Biochemist: The target is restriction endonuclease subunit S from Pasteurellaceae, or possibly one domain of it: MKKIEDVIKKIPVGKKYSQKTTFPEGLVPVLDQGKSGIIGYHNDKAGVIASIEKPAIVFANHTCYMRLICYDFSTIQNVFAFRGEETDIYWTYLATYGKQEFTEYKGHFPDFLIKEIVVPNVELTELFGQIVKESFSKIAMNDIENSFLTKIRDKLLPKLLNGEIKV

The starting design is a 66-residue minibinder: SEELVLAVISYIEKAKNDFEVLDEIAEGGENSEAGREIAEDFFVGKAAAALRVLDEIEEEEEEEEE

In silico complex, binder last:
């Protein structure tokens, strides 16, 4: 078994944002401490570049929530990003998921980093990743589809009710 | 042990198949967005739990050797 700090590589998140420095809409979502929360958006350079092919793991320091992110993003303070050093990203996400639980109101990332996980050879982590990648790709596509449909519904419904959009 | 890792991988393949079934059911349901989230949480939860059990077994073996 190895400590998580010896298995992962922390990713710089760049400029950190807050409620005051974000907009309700924009090109780049800003992740908060929540399970699926986005505090707002901005239109500058994303702090982390990610995709379905190269996702990033985020850890919320004060809530211990973890997410696998498959899109470009920025964060508020105390939201950390990382990937596997010598392990497949999907193995790394699932093997570390939930290893640190909320204990009290404090930062938890140092306690997370010293937790131990079983680390197989890189080829086994890659086999695992190949098996689950299709499922995670579907999850990512479902999230995009749901977000897009919600935005269309929210923008169109008031206009249909007001008569602003003609059939 | 690599044998335990391979056993977990086989279990995860079954969890993947369950996810595919649950996701198809949710896609056909009235509240597909909520159903998809349930299927996703089920898959991630099952996979992570299997890897946690692997960690617990290895920890117990290491403690017994000391």
């Amino acid at each position: 078994m190895k400590k998580i700090e010896d298995v992962i590589k922390k990713i710089p998140v760049g400029k950190k944002y807050s409620q005051k420095t974000t907009f309700p809409e924009g090109l780049v979502p800003v992740l908060d401490q929540g399970k699926s929360g986005i505090i707002g958006y901005h239109n500058d350079k994303a702090g982390v570049i990610a995709s379905i092919e190269k996702p990033a793991i985020v850890f919320a320091n004060h809530t211990c929530y973890m997410r696998l992110i498959c899109y470009d993003f920025s964060t508020i303070q105390n939201v950390f990003a990382f990937r596997g050093e010598e392990t497949d990203i999907y193995w790394t996400y699932l093997a570390t998921y939930g290893k640190q639980e909320f204990t009290e109101y404090k930062g938890h990332f140092p306690d997370f980093l010293i937790k131990e996980i079983v680390v197989p050879n890189v080829e086994l982590t890659e086999l695992f990743g190949q098996i689950v990648k299709e499922s995670f790709s579907k999850i990512a596509m479902n999230d995009i589809e749901n977000s897009f449909l919600t935005k269309i519904r929210d923008k169109l419904l008031p206009k249909l009710l007001n008569g602003e959009i003609k059939v | 042990s690599e044998e335990l890792v391979l056993a977990v991988i086989s279990y995860i393949e079954k969890a993947k198949n369950d996810f595919e079934v649950l996701d198809e059911i949710a896609e056909g349901g009235e509240n597909s967005e909520a159903g998809r989230e349930i299927a996703e949480d089920f898959f991630v939860g099952k996979a992570a739990a299997a890897l946690r059990v692997l960690d617990e077994i290895e920890e117990e073996e290491e403690e017994e050797e000391e």

What is the site like?

Structural biologist: The binder's two helices lie across a largely helical target surface. Its hydrophobic middle includes target L94, Y97, F128, F136 and I139, with polar N142, D143 and N146 toward one end and loop residues M1, K99 and V118 toward the other. Every structure and effect on binding here is computed rather than measured.

Biochemist: Each step edits the best design so far, the template. What does R36H+A47P+L54A do?

Structural biologist: It is predicted to bind far more weakly, with no reliable placement on the target. In the template, binder R36 forms a salt bridge with target E145, while binder A47 and L54 touch target L94 and V118. Proline probably disrupts helix 2, though the edits cannot be separated.

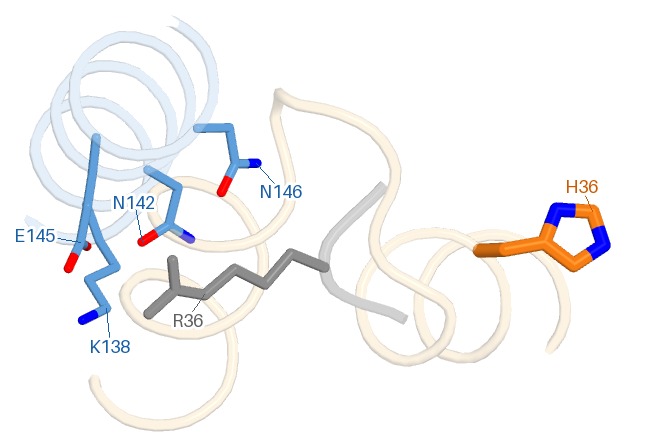
R36H laid onto the template's pose, with the old side chain gray, the new one orange, and target K138, N142, E145 and N146 blue. These views use one predicted model apiece and draw its polar contacts as dashes; the description keeps to bonds found in a majority of the models.

Biochemist: What about F43L+E62D?

Structural biologist: That ranks far lower, and its pose is uncertain. Binder F43, in helix 2, rests against target V132, S135 and F136, a space leucine may fill poorly. E62D keeps the negative charge that lies near target E116 in the template, so I suspect the lost ring.

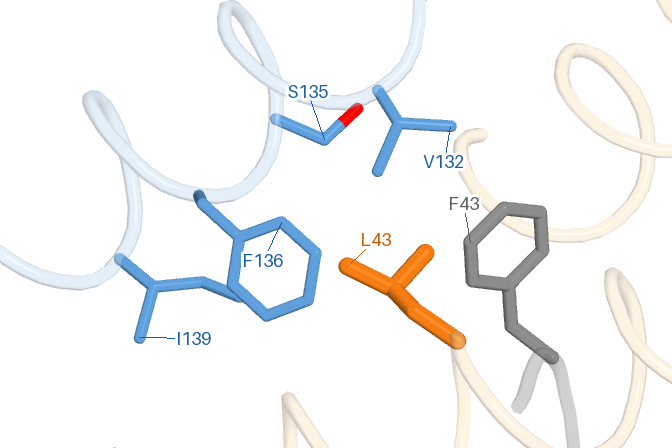
F43L beside target V132, S135, F136 and I139.

Biochemist: And I12F+F43T+L54Y?

Structural biologist: This is expected to reduce affinity greatly. The new contacts cannot be trusted, but threonine removes most of binder F43's hydrophobic surface. The larger rings at binder positions 12 and 54 might also crowd target F128 and V118.

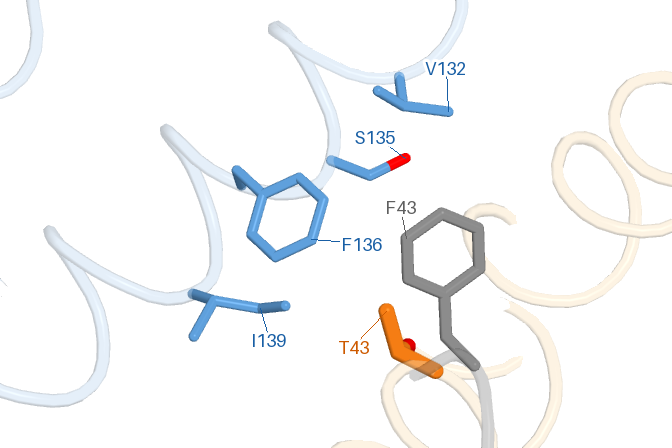
F43T laid onto the template's pose, with target V132, S135, F136 and I139.

Biochemist: How does I12F+F19N+E27G fare?

Structural biologist: It ranks lower, without a dependable pose. These helix 1 edits enlarge the side chain facing target F128, remove the ring lying across target S135, K138 and I139, and delete the acid paired with target K138. Any of them could contribute.

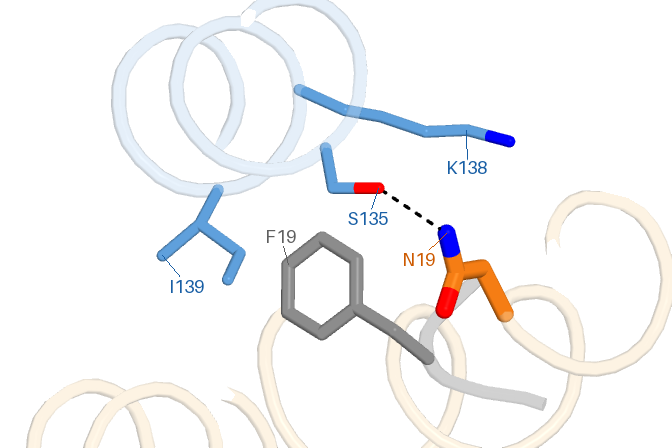
F19N with target S135, K138 and I139.

Biochemist: What comes of E33T+E40N+V44I?

Structural biologist: It is predicted to bind more tightly and becomes the template. Binder E40 sits near the like-charged target D143, whereas neutral N40 hydrogen-bonds to both D143 and N142. Binder I44 keeps valine's contacts with target Y97 and F136 and also reaches I139, while binder T33 adds a backbone hydrogen bond with target N146. Less repulsion and fuller packing along helix 2 may both help.

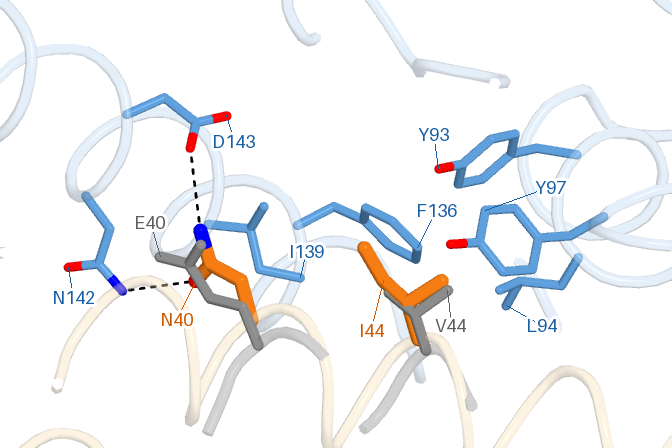
V44I and E40N among target Y97, F136, I139, N142 and D143.

Biochemist: What does R52K+E59D do?

Structural biologist: That is expected to be a weaker binder. Binder R52, in helix 2, hydrogen-bonds to the target's Y97 backbone and leans on K99, whereas lysine only grazes target G98. Binder position 59 touches target M1 either way, so the loss of arginine's contacts is the likelier cause.

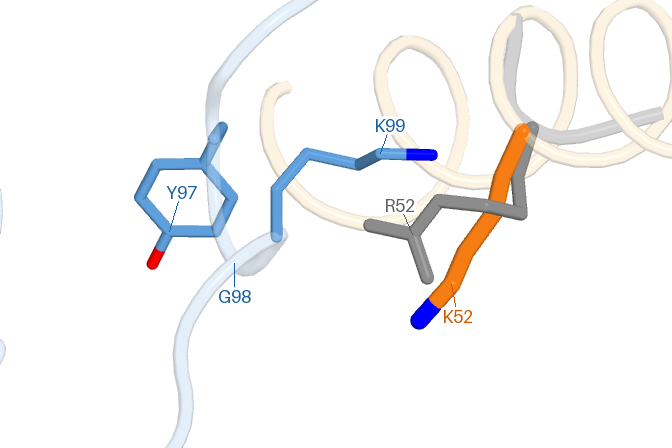
R52K near target Y97, G98 and K99.

Biochemist: And T33S+A48Y+R52Y?

Structural biologist: It ranks far lower, and no clear binding arrangement emerges. Binder A48 lies against target Y97, where tyrosine may not fit. The step also removes the arginine bonded to that residue's backbone and trims the side chain beside target N146.

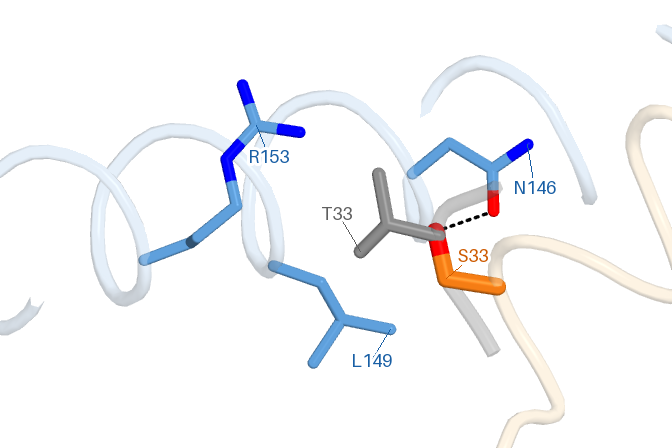
T33S with target N146, L149 and R153.

Biochemist: How about I12K+K16E+D41E?

Structural biologist: This is predicted to bind much more weakly. With the pose unresolved, I can only infer why. I12K puts charge where the binder meets target F128, and K16E turns a salt bridge with target E134 into potential repulsion. D41E lengthens the acid paired with target K35.

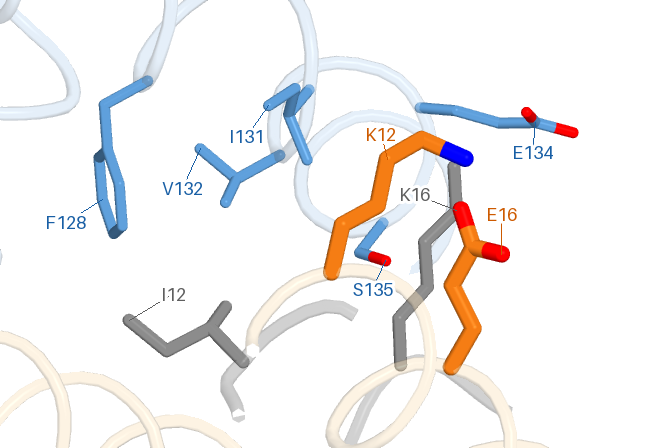
K16E and I12K beside target F128, I131 and E134.

Biochemist: What happens with I44T+R52L+E62R?

Structural biologist: It is expected to reduce affinity sharply, and the binder cannot be placed reliably. Threonine brings a hydroxyl to the hydrophobic patch of target Y97, F136 and I139. Leucine cannot reproduce binder R52's side-chain hydrogen bond, and E62R replaces an acid bonded to the target's M1 backbone. All three are plausible costs.

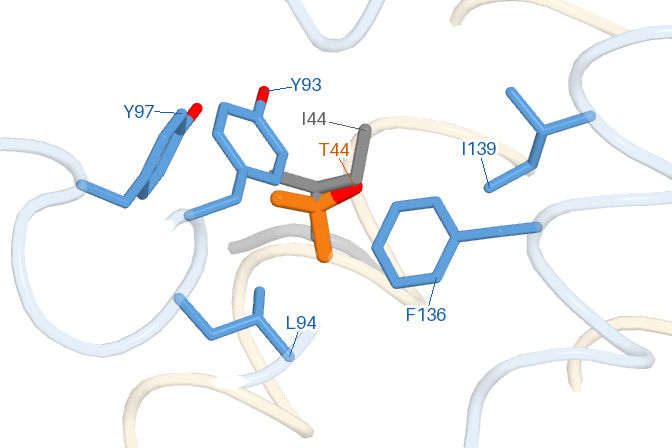
I44T among target Y93, L94, Y97, F136 and I139.

Biochemist: And S32W+R36N+I44L?

Structural biologist: That ranks far lower. Binder W32 meets target L149 more fully than serine does, but binder N36 gives up the salt bridge with target E145, although it hydrogen-bonds to N146. Binder L44 loses target Y97, hinting that side-chain branching matters, though that edit is not isolated.

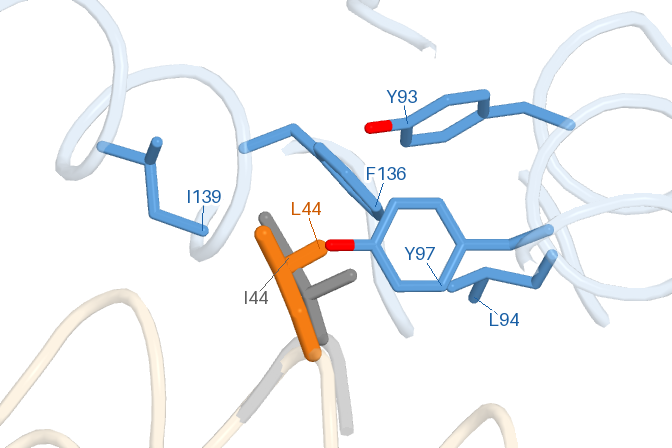
I44L with target Y93, L94, Y97, F136 and I139.

Biochemist: What about I9Q+F19I+D55Q?

Structural biologist: It is expected to be a much weaker binder, with no trustworthy pose. I9Q makes a contact with target F128 polar, F19I removes the ring against target S135, K138 and I139, and D55Q removes the charge paired with target K99. Poorer hydrophobic packing by helix 1 is one possible explanation.

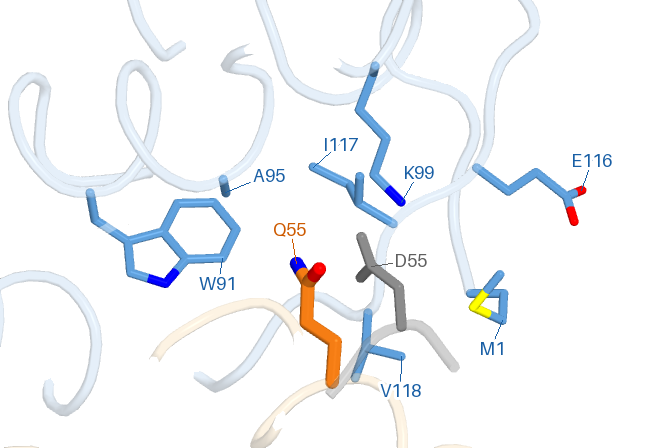
D55Q near target M1, K99, I117 and V118.

Biochemist: How does L51A+L54F+D55N compare?

Structural biologist: It is predicted to bind more weakly. Binder A51 no longer reaches target W91. Binder N55 keeps the hydrogen bond to the target's V118 backbone but loses the K99 salt bridge. Binder F54 gains target L124, apparently too little to compensate, and helix 1 contacts shift too.

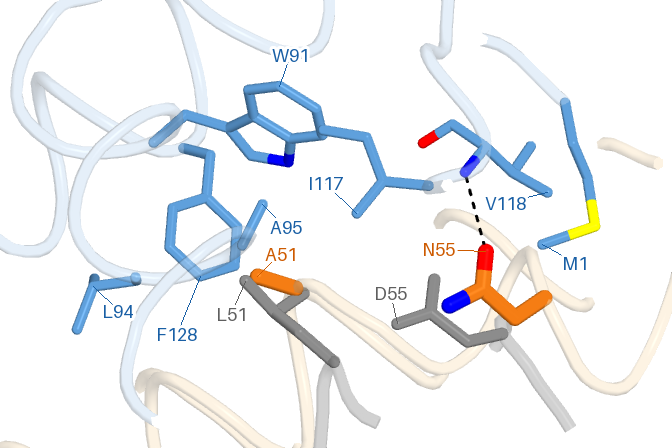
L51A and D55N with target W91, L94, A95, V118 and F128.

Biochemist: And D23L+T33I?

Structural biologist: This is expected to enhance affinity, and both edits enter the template. Binder I33 keeps the backbone hydrogen bond with target N146 and adds hydrophobic contact with L149, which may explain the gain. Binder L23 only brushes target N142, giving up aspartate's bonds to N142 and K138. Target K138 now pairs with binder E20, having also lost binder E27.

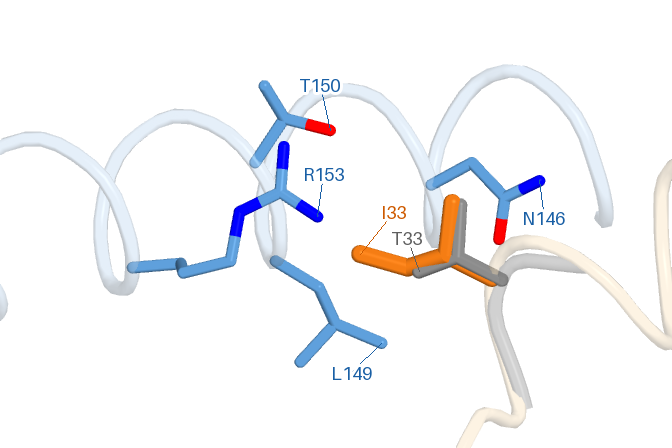
T33I beside target N146, L149, T150 and R153.

Biochemist: What does I12L+D55M do?

Structural biologist: It ranks about the same, so the template stays. Binder L12 keeps target F128 and adds I131. Binder M55 exchanges aspartate's salt bridge and hydrogen bond for nonpolar contact with target W91, V118 and P120, while binder V5 loses target W91 and P120. The trades may cancel.

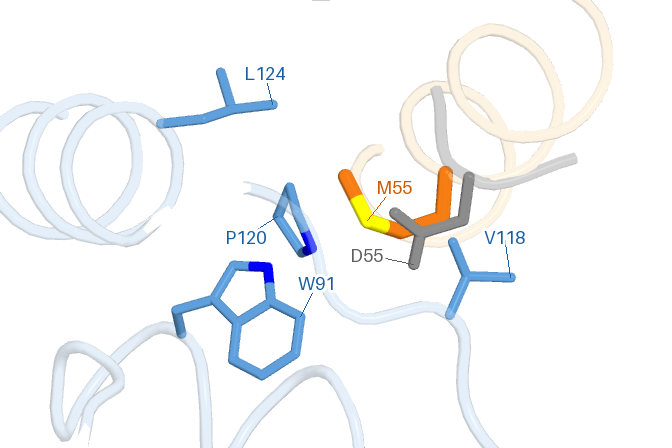
D55M with the old binder laid onto the new pose, near target W91, V118, P120 and L124.

Biochemist: How about V5A+F43M?

Structural biologist: That is expected to reduce affinity. Binder V5 touches target W91, P120 and L124, but alanine makes no lasting contact. Binder M43 keeps target S135 and gains I139, yet loses V132 and F136. Either loss of hydrophobic packing could be responsible.

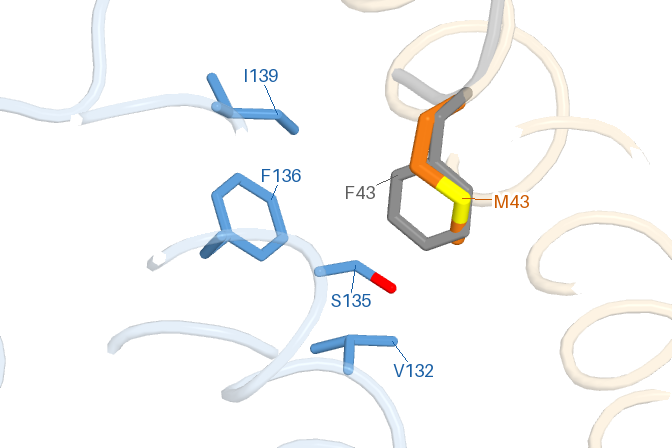
F43M among target V132, S135, F136 and I139.

Biochemist: And D55M+I57K+E59Y?

Structural biologist: Predicted affinity is essentially unchanged, and the template is kept. Binder M55 again trades polar bonds for packing, here against target V118 and P120. Binder Y59 keeps target M1 and adds V118, while binder position 57 has no persistent partner before or after.

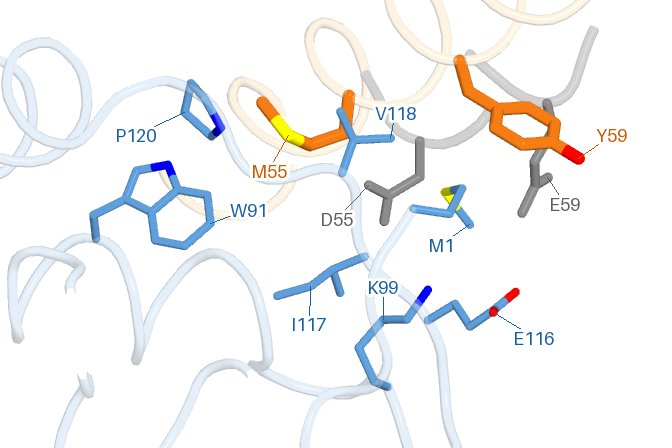
D55M and E59Y near target M1, K99, V118 and P120.

Biochemist: What comes of K16A+R52Q+D55M?

Structural biologist: It ranks level with the template and is not carried forward. Binder Q52 hydrogen-bonds to the target backbone at L94 and A95 as well as arginine's partner, Y97. However, K16A and D55M give up bonds to the target backbone at I131 and V118, along with the K99 salt bridge, perhaps offsetting that gain.

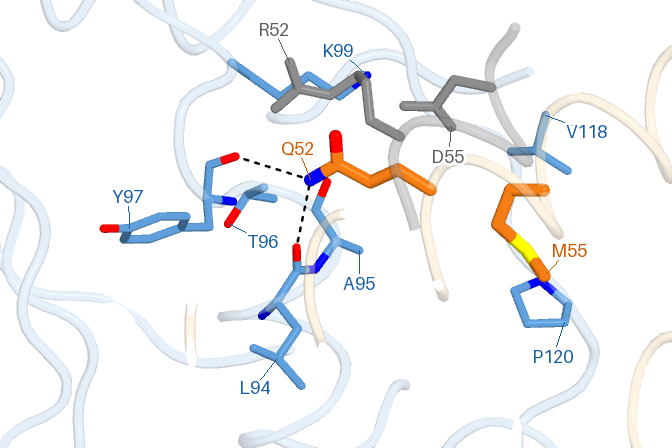
R52Q and D55M with target L94, A95, Y97, K99, V118 and P120.

Biochemist: And G45R+L51V+R52Q?

Structural biologist: This is expected to be a stronger binder and becomes the template. Binder Q52 again bonds to the backbone of target L94, A95 and Y97, without arginine's positive charge beside K99. Binder V51 keeps target W91, L94 and A95 but loses F128, which binder V8 now touches. Binder R45, replacing a glycine without stable contacts, sits near the like-charged target K35 and offers no evident benefit. Glutamine seems the likeliest contributor, but it is never tried alone.

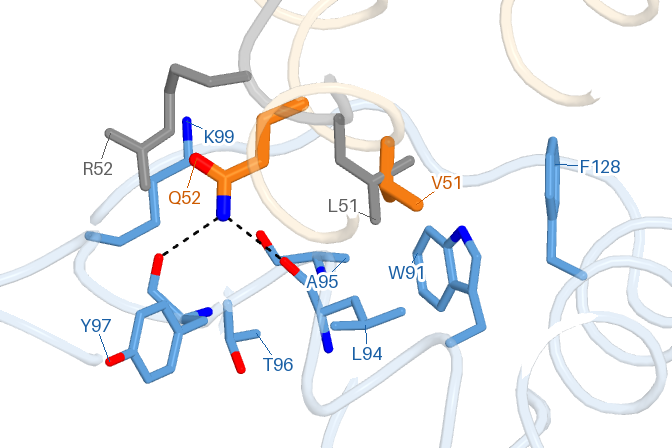
R52Q and L51V among target W91, L94, A95, Y97, K99 and F128.

Biochemist: Which design is best overall?

Structural biologist: The one carrying D23L+E33I+E40N+V44I+G45R+L51V+R52Q, which is predicted to bind far more tightly than the start: SEELVLAVISYIEKAKNDFEVLLEIAEGGENSIAGREIANDFFIRKAAAAVQVLDEIEEEEEEEEE

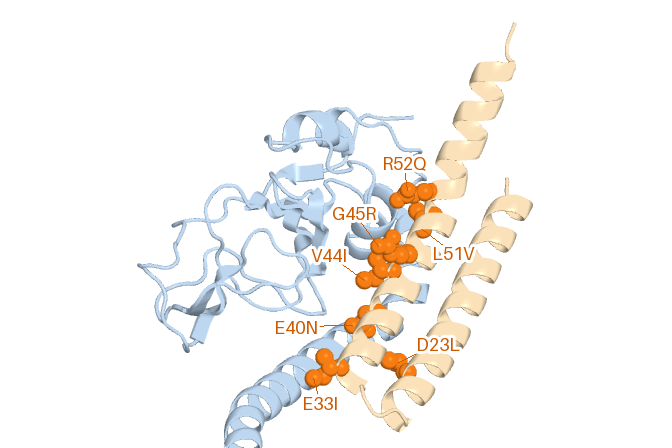
The whole final complex, with the target pale blue, the binder pale orange, and side chains that differ from the start as orange spheres.

Biochemist: So what does this target want from a binder?

Structural biologist: The predictions favor a closely fitted hydrophobic middle, although combined edits make each assignment an inference. On helix 2, that means aromatic F43 against target V132 and F136, I44 against target Y97 and I139, small residues at 47 and 48, and valine or leucine at 51. On helix 1, it means aliphatic residues at 9 and 12 against target F128, with the F19 ring across target K138 and I139.

Around that middle, they favor neutral amides that hydrogen-bond without repelling nearby charges: binder N40 by target D143, and binder Q52 along the target backbone near K99. Binder I33 suits target L149, and binder R36 complements target E145. Binder position 55 appears to accept aspartate or methionine.

They disfavor proline within helix 2, replacing the rings at binder positions 19 and 43, and putting polar or charged side chains at binder positions 9, 12 and 44.